Researcher: The target is a NUDIX hydrolase from Brevibacillus: MELLHVNVAYVLLYDPDADKVLMVQNEEHWSLPGGKREAGELLCDAAKREAMEETGLSVQVGQIVHVSEKVIGREFATFVTFMGEIVGGELGTTDSEIQASGKALPKQKS

The starting nanobody, numbered sequentially along its chain: QVQLVESGGGLVQAGGSLRLSCAASGSTISSFITGWYRQAPGKQRELVAAIIPLGFIAYADSVKGRFTLSRDNAKNTVYLQMNSLKPEDTAVYYCNVYDGESYWGQGTQVTVSS

In silico complex, binder last:
Amino acid sequence: MELLHVNVAYVLLYDPDADKVLMVQNEEHWSLPGGKREAGELLCDAAKREAMEETGLSVQVGQIVHVSEKVIGREFATFVTFMGEIVGGELGTTDSEIQASGKALPKQKS
Amino acid sequence: QVQLVESGGGLVQAGGSLRLSCAASGSTISSFITGWYRQAPGKQRELVAAIIPLGFIAYADSVKGRFTLSRDNAKNTVYLQMNSLKPEDTAVYYCNVYDGESYWGQGTQVTVSS
């Protein structure tokens, strides 16, 4: 009955000049750059690594801005979103299983 | 478990407006990325608008300024107000929730006549 606990790190990359948020396409849906942390990895480092893998961008990771959780199949997942800032790299993907780069869209009041 | 029910589609003249609704059950939409996608015949499904849990709303460039996404947390419902509709907006519109798994509604047809 015990579920496997997993931690997922996302990074929110907002460009205030363009008023856009960077997103990545996973098959049929768009999400923030991110993914499961690996063994021995801090969540902030997972966010940086996933951003590079999914977008080709080097990011600085700041404070946590959102946390949520969900049971998905046999996993108890905790999702942690960091505020981030692009510090280098060029938009593209280095992960052959993830072929889309995100697009940044304007921020709107909820 | 998670169920999404879209409504509000229909036939409208260019320049007109429609409001789509997506009522969710089995997931708290304010905790996850929720939004609208559309698919025209022969084209890939594309993102129209999404709200991120922090409250940021992303819009496709083609709809920015014309479409407004909103969320009613008490009703666990997301809306898409579509103004200044163009024939290019003709598509089946799908509600999506991504909570680690991706859930889709059955879709609602929007047809914009010139």

Modeller: The structures, and every verdict on whether binding rises, falls or holds, are computed rather than measured.

Researcher: What happens to the nanobody with alanine in place of Ile33, glutamine in place of Leu54 and phenylalanine in place of Tyr98?

Modeller: Predicted binding is reduced. In the starting design, our reference, Ile33 in CDR1 rests on the target's Ser31, Leu54 in CDR2 on its Val65, and Tyr98 in CDR3 on its His29 and Ser31. The mutant has no reliable pose. Lost hydrophobic packing may be responsible, but no swap can be singled out.

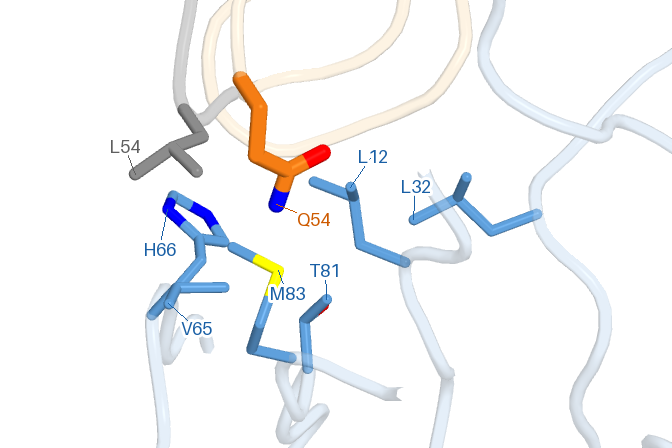
Glutamine in place of Leu54 near the target's Val65 and His66, with the old side chain gray, the new one orange and target residues blue. Dashes in these pictures mark polar contacts in a single prediction; the text follows the consensus of the predictions, so the two can differ.

Researcher: And serine in place of Glu101, in CDR3?

Modeller: Predicted binding is unchanged. Glutamate lies against the target's Ile72, which the shorter serine only grazes. The salt bridge from framework Arg45 to the target's Glu28 also goes, so neither contact seems essential.

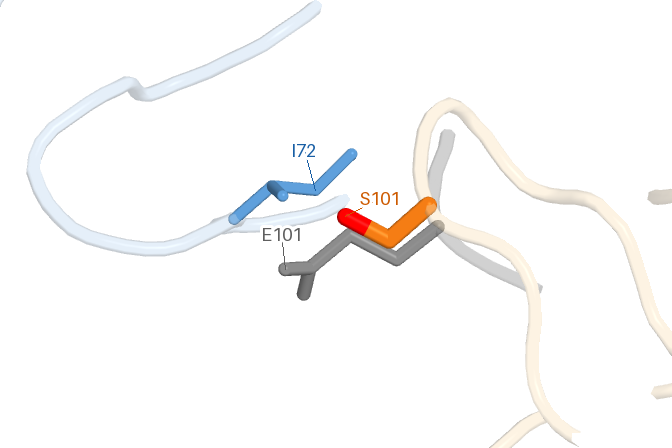
Serine in place of Glu101, with the target's Ile72.

Researcher: What about asparagine in place of Tyr98?

Modeller: This leaves predicted binding unchanged. The ring's packing on the target's His29 and Ser31 gives way to a hydrogen bond with His29, apparently an even trade.

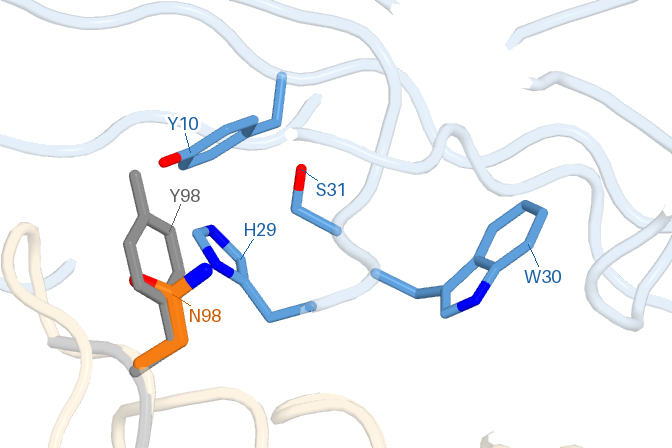
Asparagine in place of Tyr98, near the target's His29 and Ser31.

Researcher: Asparagine in place of Ser30, in CDR1?

Modeller: Predicted binding is greatly improved, and this becomes the reference. Serine has no lasting contact and asparagine merely brushes the target's His66, so direct contact explains little. The gain may come from rearrangement: the binder's Phe32 leaves the target's Lys70 and Phe79 for its Tyr10 and Leu32, and the binder's Tyr98 hydrogen-bonds to that Tyr10. The Arg45 salt bridge is lost.

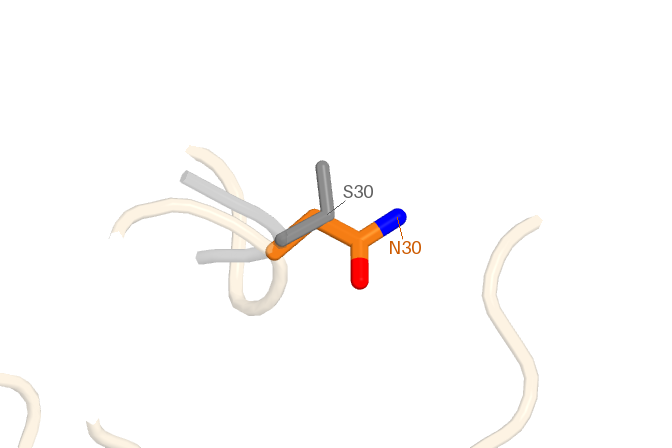
Asparagine in place of Ser30, with no target residue near enough to draw.

Researcher: Suppose we put tyrosine in place of Ile33, serine in place of Ile57 and arginine in place of Asp99.

Modeller: Predicted binding is sharply reduced. Tyr33 keeps contact with the target's Ser31 and adds its Leu32, while Ser57 gains a backbone hydrogen bond to its Gly102. But Asp99's salt bridge with the target's Lys70 is gone, and Arg99, though bonded to the Glu69 backbone, puts a positive charge beside that lysine. The binder's Phe32 and Tyr98 also lose the target's Tyr10. Repulsion is plausible, though not isolated here.

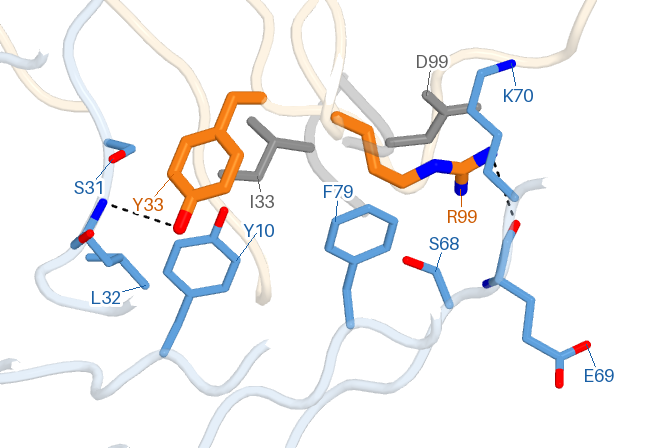
Arginine in place of Asp99 and tyrosine in place of Ile33, near the target's Lys70, Ser31 and Leu32.

Researcher: How does methionine in place of Ala58, in CDR2, fare?

Modeller: It reduces predicted binding. Alanine just reaches the target's Met23, whereas methionine extends to its Leu105, and the binder's Glu101 loses a salt bridge with the target's Lys70. The long side chain may disturb how the nanobody sits.

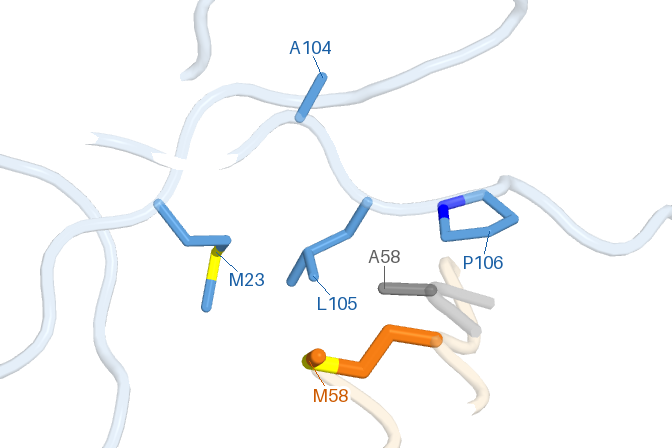
Methionine in place of Ala58, near the target's Met23 and Leu105.

Researcher: And histidine in place of Phe56?

Modeller: Predicted binding is reduced. This CDR2 phenylalanine covers the target's Leu12, Tyr14 and Val21. Histidine loses Leu12 and the pose shifts, pulling the binder's Phe32 off the target's Tyr10 and Leu32, though Arg45 regains its salt bridge. A smaller, more polar ring probably suits this hydrophobic patch less well.

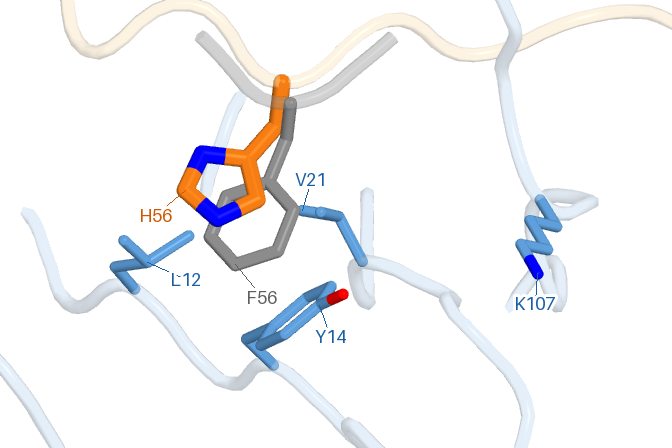
Histidine in place of Phe56, by the target's Leu12, Tyr14 and Val21.

Researcher: Tryptophan in place of Tyr59, also in CDR2?

Modeller: Predicted binding stays unchanged. Tyrosine makes no persistent contact, and tryptophan only skims the target's Gln99, Ala100 and Ser101. The binder's Leu47 and Phe56 pick up packing nearby, to no evident benefit.

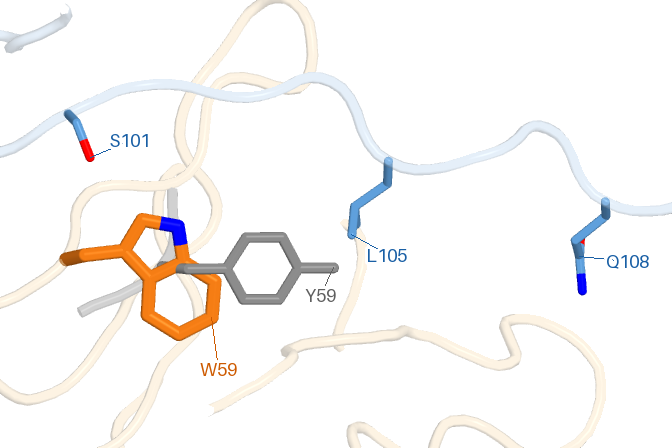
Tryptophan in place of Tyr59, near the target's Ser101 and Leu105.

Researcher: What does valine in place of Ala58 do?

Modeller: It improves predicted binding and joins Asn30 in the reference. Where alanine hardly meets the target, valine nestles against its Val21, Met23, Ser101 and Gly102. Framework Lys64 gains a salt bridge with the target's Asp19, while the binder's Ile52 leaves Met23. A compact, branched side chain seems to fill a space that methionine overshoots.

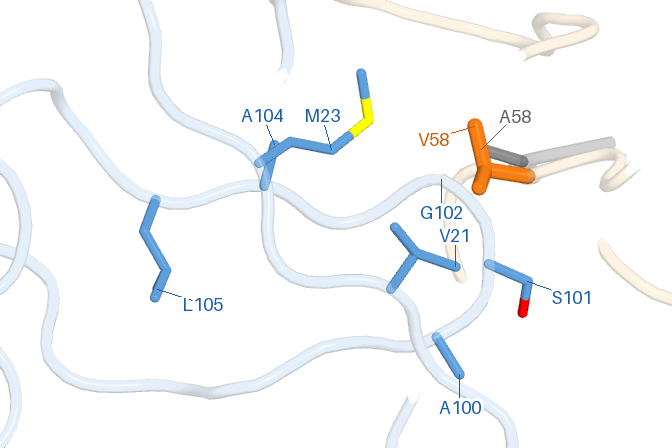
Valine in place of Ala58, among the target's Val21, Met23, Ser101 and Gly102.

Researcher: Asparagine in place of Ser102, in CDR3?

Modeller: Predicted binding is unchanged. Serine lightly touches the target's Glu28 and His29. Asparagine sits more fully against His29, but that is evidently too little to matter.

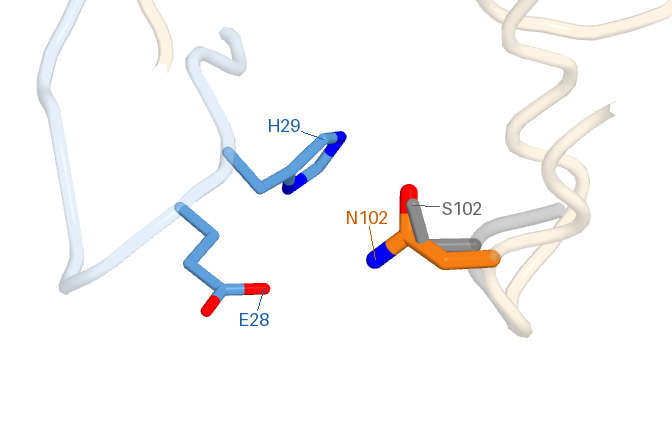
Asparagine in place of Ser102, beside the target's Glu28 and His29.

Researcher: And histidine in place of Val58?

Modeller: Predicted binding is greatly reduced. Of valine's partners on the target, histidine keeps only Met23. The pose moves, the Lys64 salt bridge breaks, and the binder's Phe32 loses the target's Leu32. The ring is probably too bulky and polar for this space.

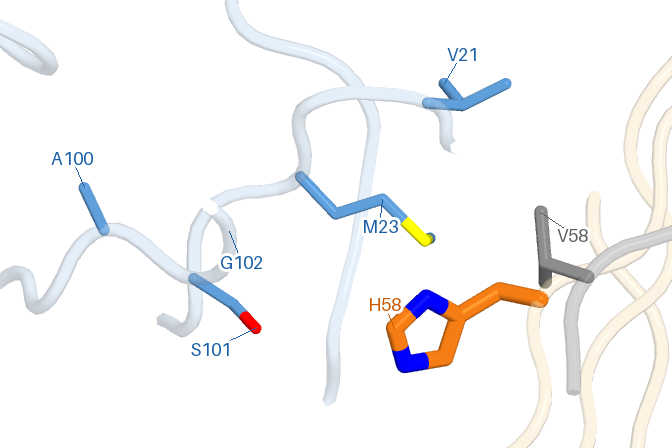
Histidine in place of Val58, near the target's Val21 and Met23.

Researcher: What about phenylalanine in place of Tyr98, by itself?

Modeller: Predicted binding is unchanged. The ring still lies on the target's His29, but without the hydroxyl there is no hydrogen bond to its Tyr10. That bond therefore looks dispensable.

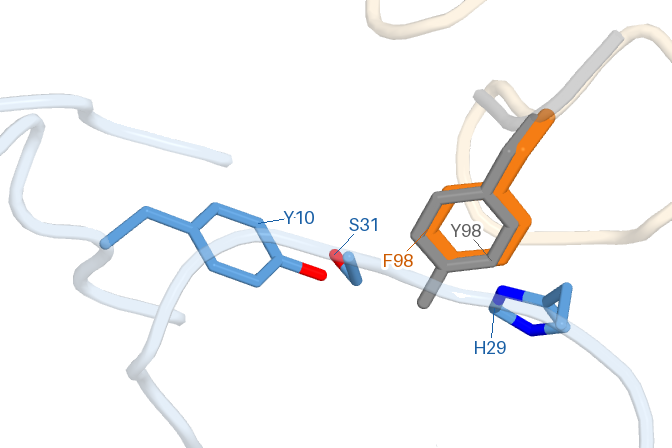
Phenylalanine in place of Tyr98, with the target's Tyr10, His29 and Ser31.

Researcher: Now take leucine in place of the binder's Ser31, isoleucine in place of Pro53 and phenylalanine in place of Tyr98.

Modeller: Together they leave predicted binding unchanged. Position 31 loses a backbone hydrogen bond to the target's His66. Ile53 retains proline's contacts with the target's His66 and Thr81, exchanging its Leu32 for Leu12, while Phe98 only grazes its Tyr10 and Ser31. The swaps may each be tolerated, or may offset one another.

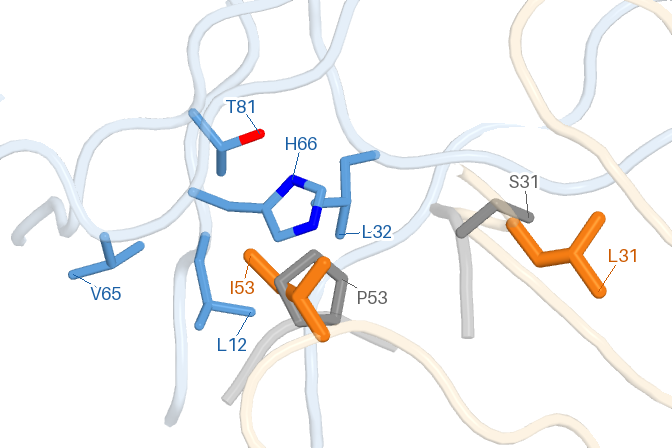
Isoleucine in place of Pro53 and leucine in place of Ser31, near the target's Leu12, His66 and Thr81.

Researcher: How about leucine in place of Phe32, leucine in place of Ile52 and asparagine in place of Ser102?

Modeller: Predicted binding is improved, and all three enter the reference. In CDR1, position 32 keeps the target's Tyr10 and trades its Leu32 for His66. In CDR2, Leu52 adds the target's Met23 to Val21. Asn102 hydrogen-bonds to the target's His29, while the binder's Tyr98 shifts its packing from there to Tyr10, and Asn30 settles on the target's Ser68. Asn102 alone made no difference, which hints at a better hydrophobic fit from the leucines, but neither is tested separately.

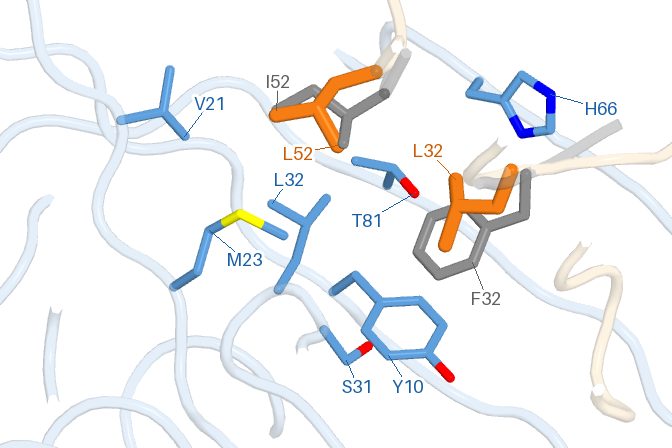
Leucine in place of both Phe32 and Ile52, near the target's Tyr10, His66, Val21 and Met23.

Researcher: Then valine in place of Leu52?

Modeller: Predicted binding remains unchanged. Valine keeps the target's Met23 but not its Val21, and framework Asp61 loses a salt bridge with its Lys20. New packing may compensate, including the binder's Pro53 on the target's Leu32 and Leu54 on its Leu12.

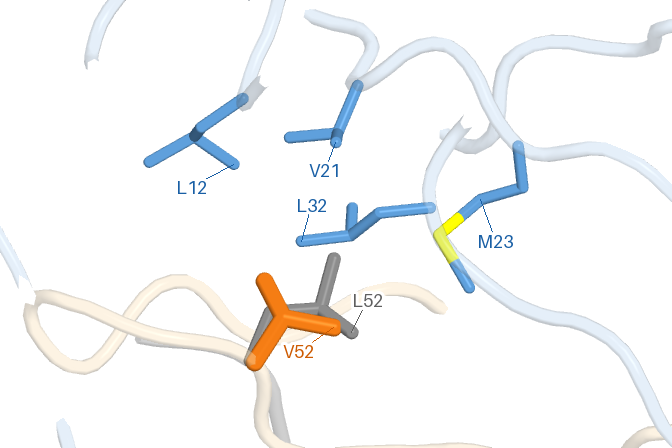
Valine in place of Leu52, by the target's Val21 and Met23.

Researcher: What of threonine in place of Asn30, tyrosine in place of the binder's Ser31 and leucine in place of Pro53?

Modeller: That combination reduces predicted binding. Asn30 lies on the target's Ser68 and hydrogen-bonds to its Glu69 backbone, and threonine does neither. Tyr31, like serine, only brushes the target's His66, while Leu53 keeps His66 and adds Thr81. The binder's Leu32 and Tyr98 both come off the target's Tyr10. Losing Asn30 may loosen CDR1, though the swaps cannot be separated.

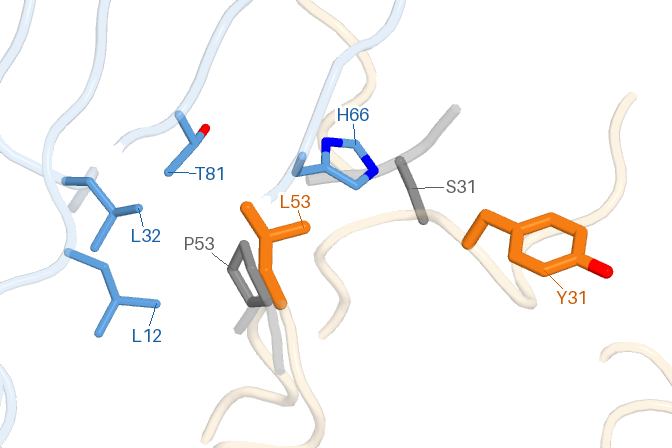
Leucine in place of Pro53 and tyrosine in place of Ser31, near the target's His66 and Thr81.

Researcher: And phenylalanine in place of Leu54, serine in place of Tyr59 and glutamine in place of Gly100?

Modeller: Predicted binding is strongly reduced. Position 54 moves from the target's Val65 to its Leu12 and His66, and position 59 stays out of contact. Glycine in CDR3 just skims the target's Ile72 and Phe79, whereas glutamine rests on Ile72 and hydrogen-bonds to its Glu75. Despite gains elsewhere, the binder's Asn30 loses the target's Ser68, and its Leu32 loses Tyr10 and His66. The added bulk may displace CDR1.

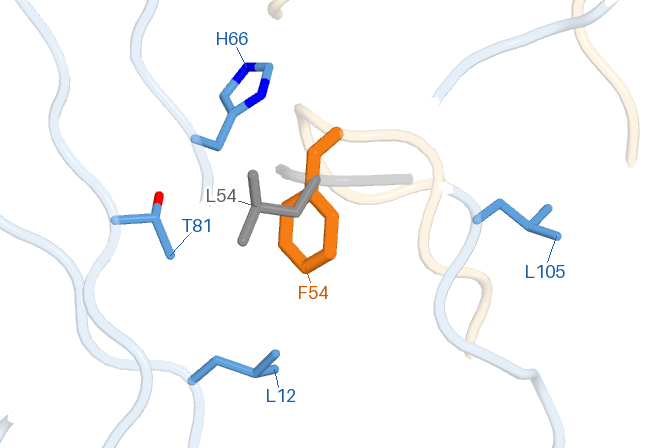
Phenylalanine in place of Leu54 near the target's Leu12 and His66, with the old binder laid onto the new pose.

Researcher: Lysine in place of Ile33, proline in place of Leu52 and arginine in place of Tyr59?

Modeller: Predicted binding is greatly reduced, and no dependable pose emerges. In the reference, Ile33 meets the target's Ser31, Leu52 covers its Val21 and Met23, and Tyr59 has no steady partner. Burying a lysine or distorting CDR2 with proline could each be costly, but without a pose that is conjecture.

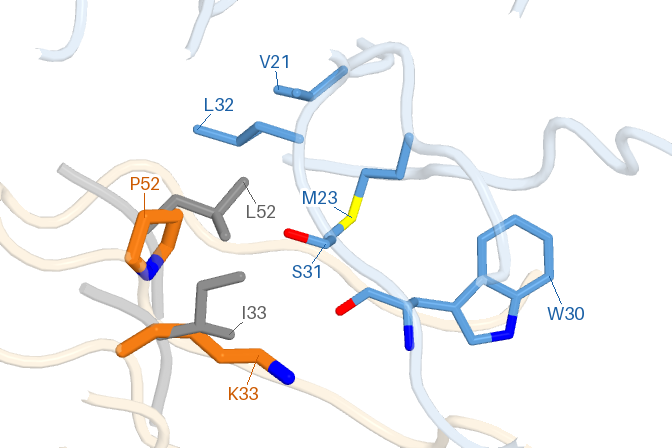
Lysine in place of Ile33 and proline in place of Leu52, laid onto the reference's pose near the target's Ser31, Val21 and Met23.

Researcher: What about proline in place of Gly100?

Modeller: Predicted binding is reduced. Proline presses on the target's Phe79, which glycine scarcely reaches, but the binder's Tyr98 loses its packing on the target's Tyr10. CDR3 may depend on glycine's small size or backbone freedom.

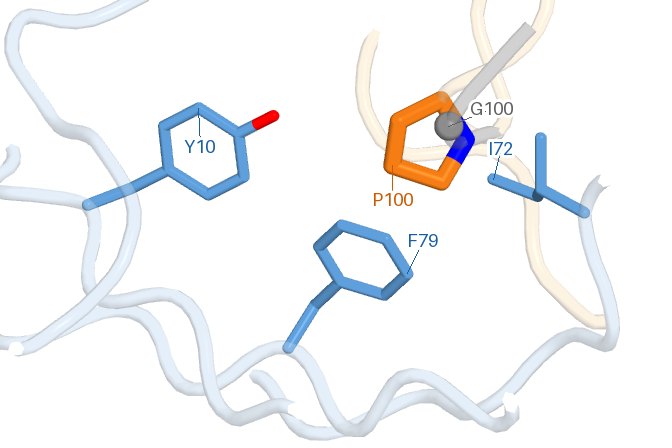
Proline in place of Gly100, with the target's Tyr10, Ile72 and Phe79.

Researcher: Which design comes out best overall?

Modeller: The one carrying Asn30, Leu32, Leu52, Val58 and Asn102. Its predicted binding is greatly improved over the start, and its interface is modelled with confidence: QVQLVESGGGLVQAGGSLRLSCAASGSTINSLITGWYRQAPGKQRELVAAILPLGFIVYADSVKGRFTLSRDNAKNTVYLQMNSLKPEDTAVYYCNVYDGENYWGQGTQVTVSS

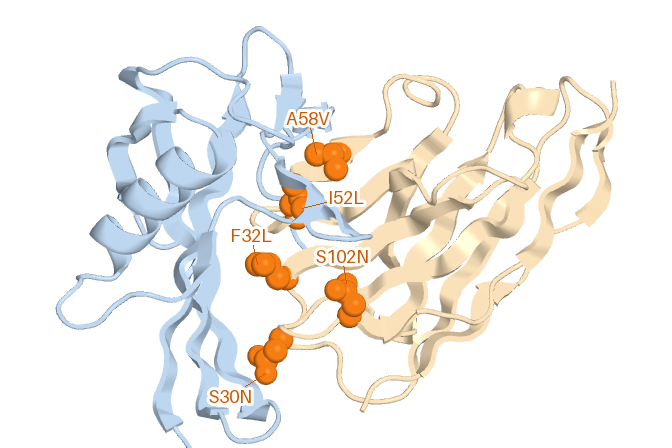
The final complex, with the target pale blue, the binder pale orange and side chains that differ from the start as orange spheres.

Researcher: So what does this target want from a binder?

Modeller: The predictions favor close-fitting hydrophobic side chains on its strands. In CDR2, that means phenylalanine at 56 over the target's Leu12, Tyr14 and Val21, compact valine at 58, and leucine or valine at 52 by its Met23. The binder's Pro53 and Leu54 cover the target's His66 and Val65.

In CDR1, they favor asparagine at 30 beside the target's Ser68 and Glu69, with leucine at 32 on its Tyr10 and His66, and Ile33 on its Ser31. Framework Tyr37 and Leu47 hold the target's Trp30. In CDR3, Asp99 and Glu101 pair with the target's Lys70, although serine at 101 is tolerated in the starting design. Positions 98 and 102 allow some latitude.

The predictions disfavor histidine at 56, long or bulky residues at 58, proline at 100 and, less certainly, positive charge facing the target's Lys70. A new contact is no gain in itself, and it often accompanies weaker predicted binding when CDR1 slips off the target's Tyr10.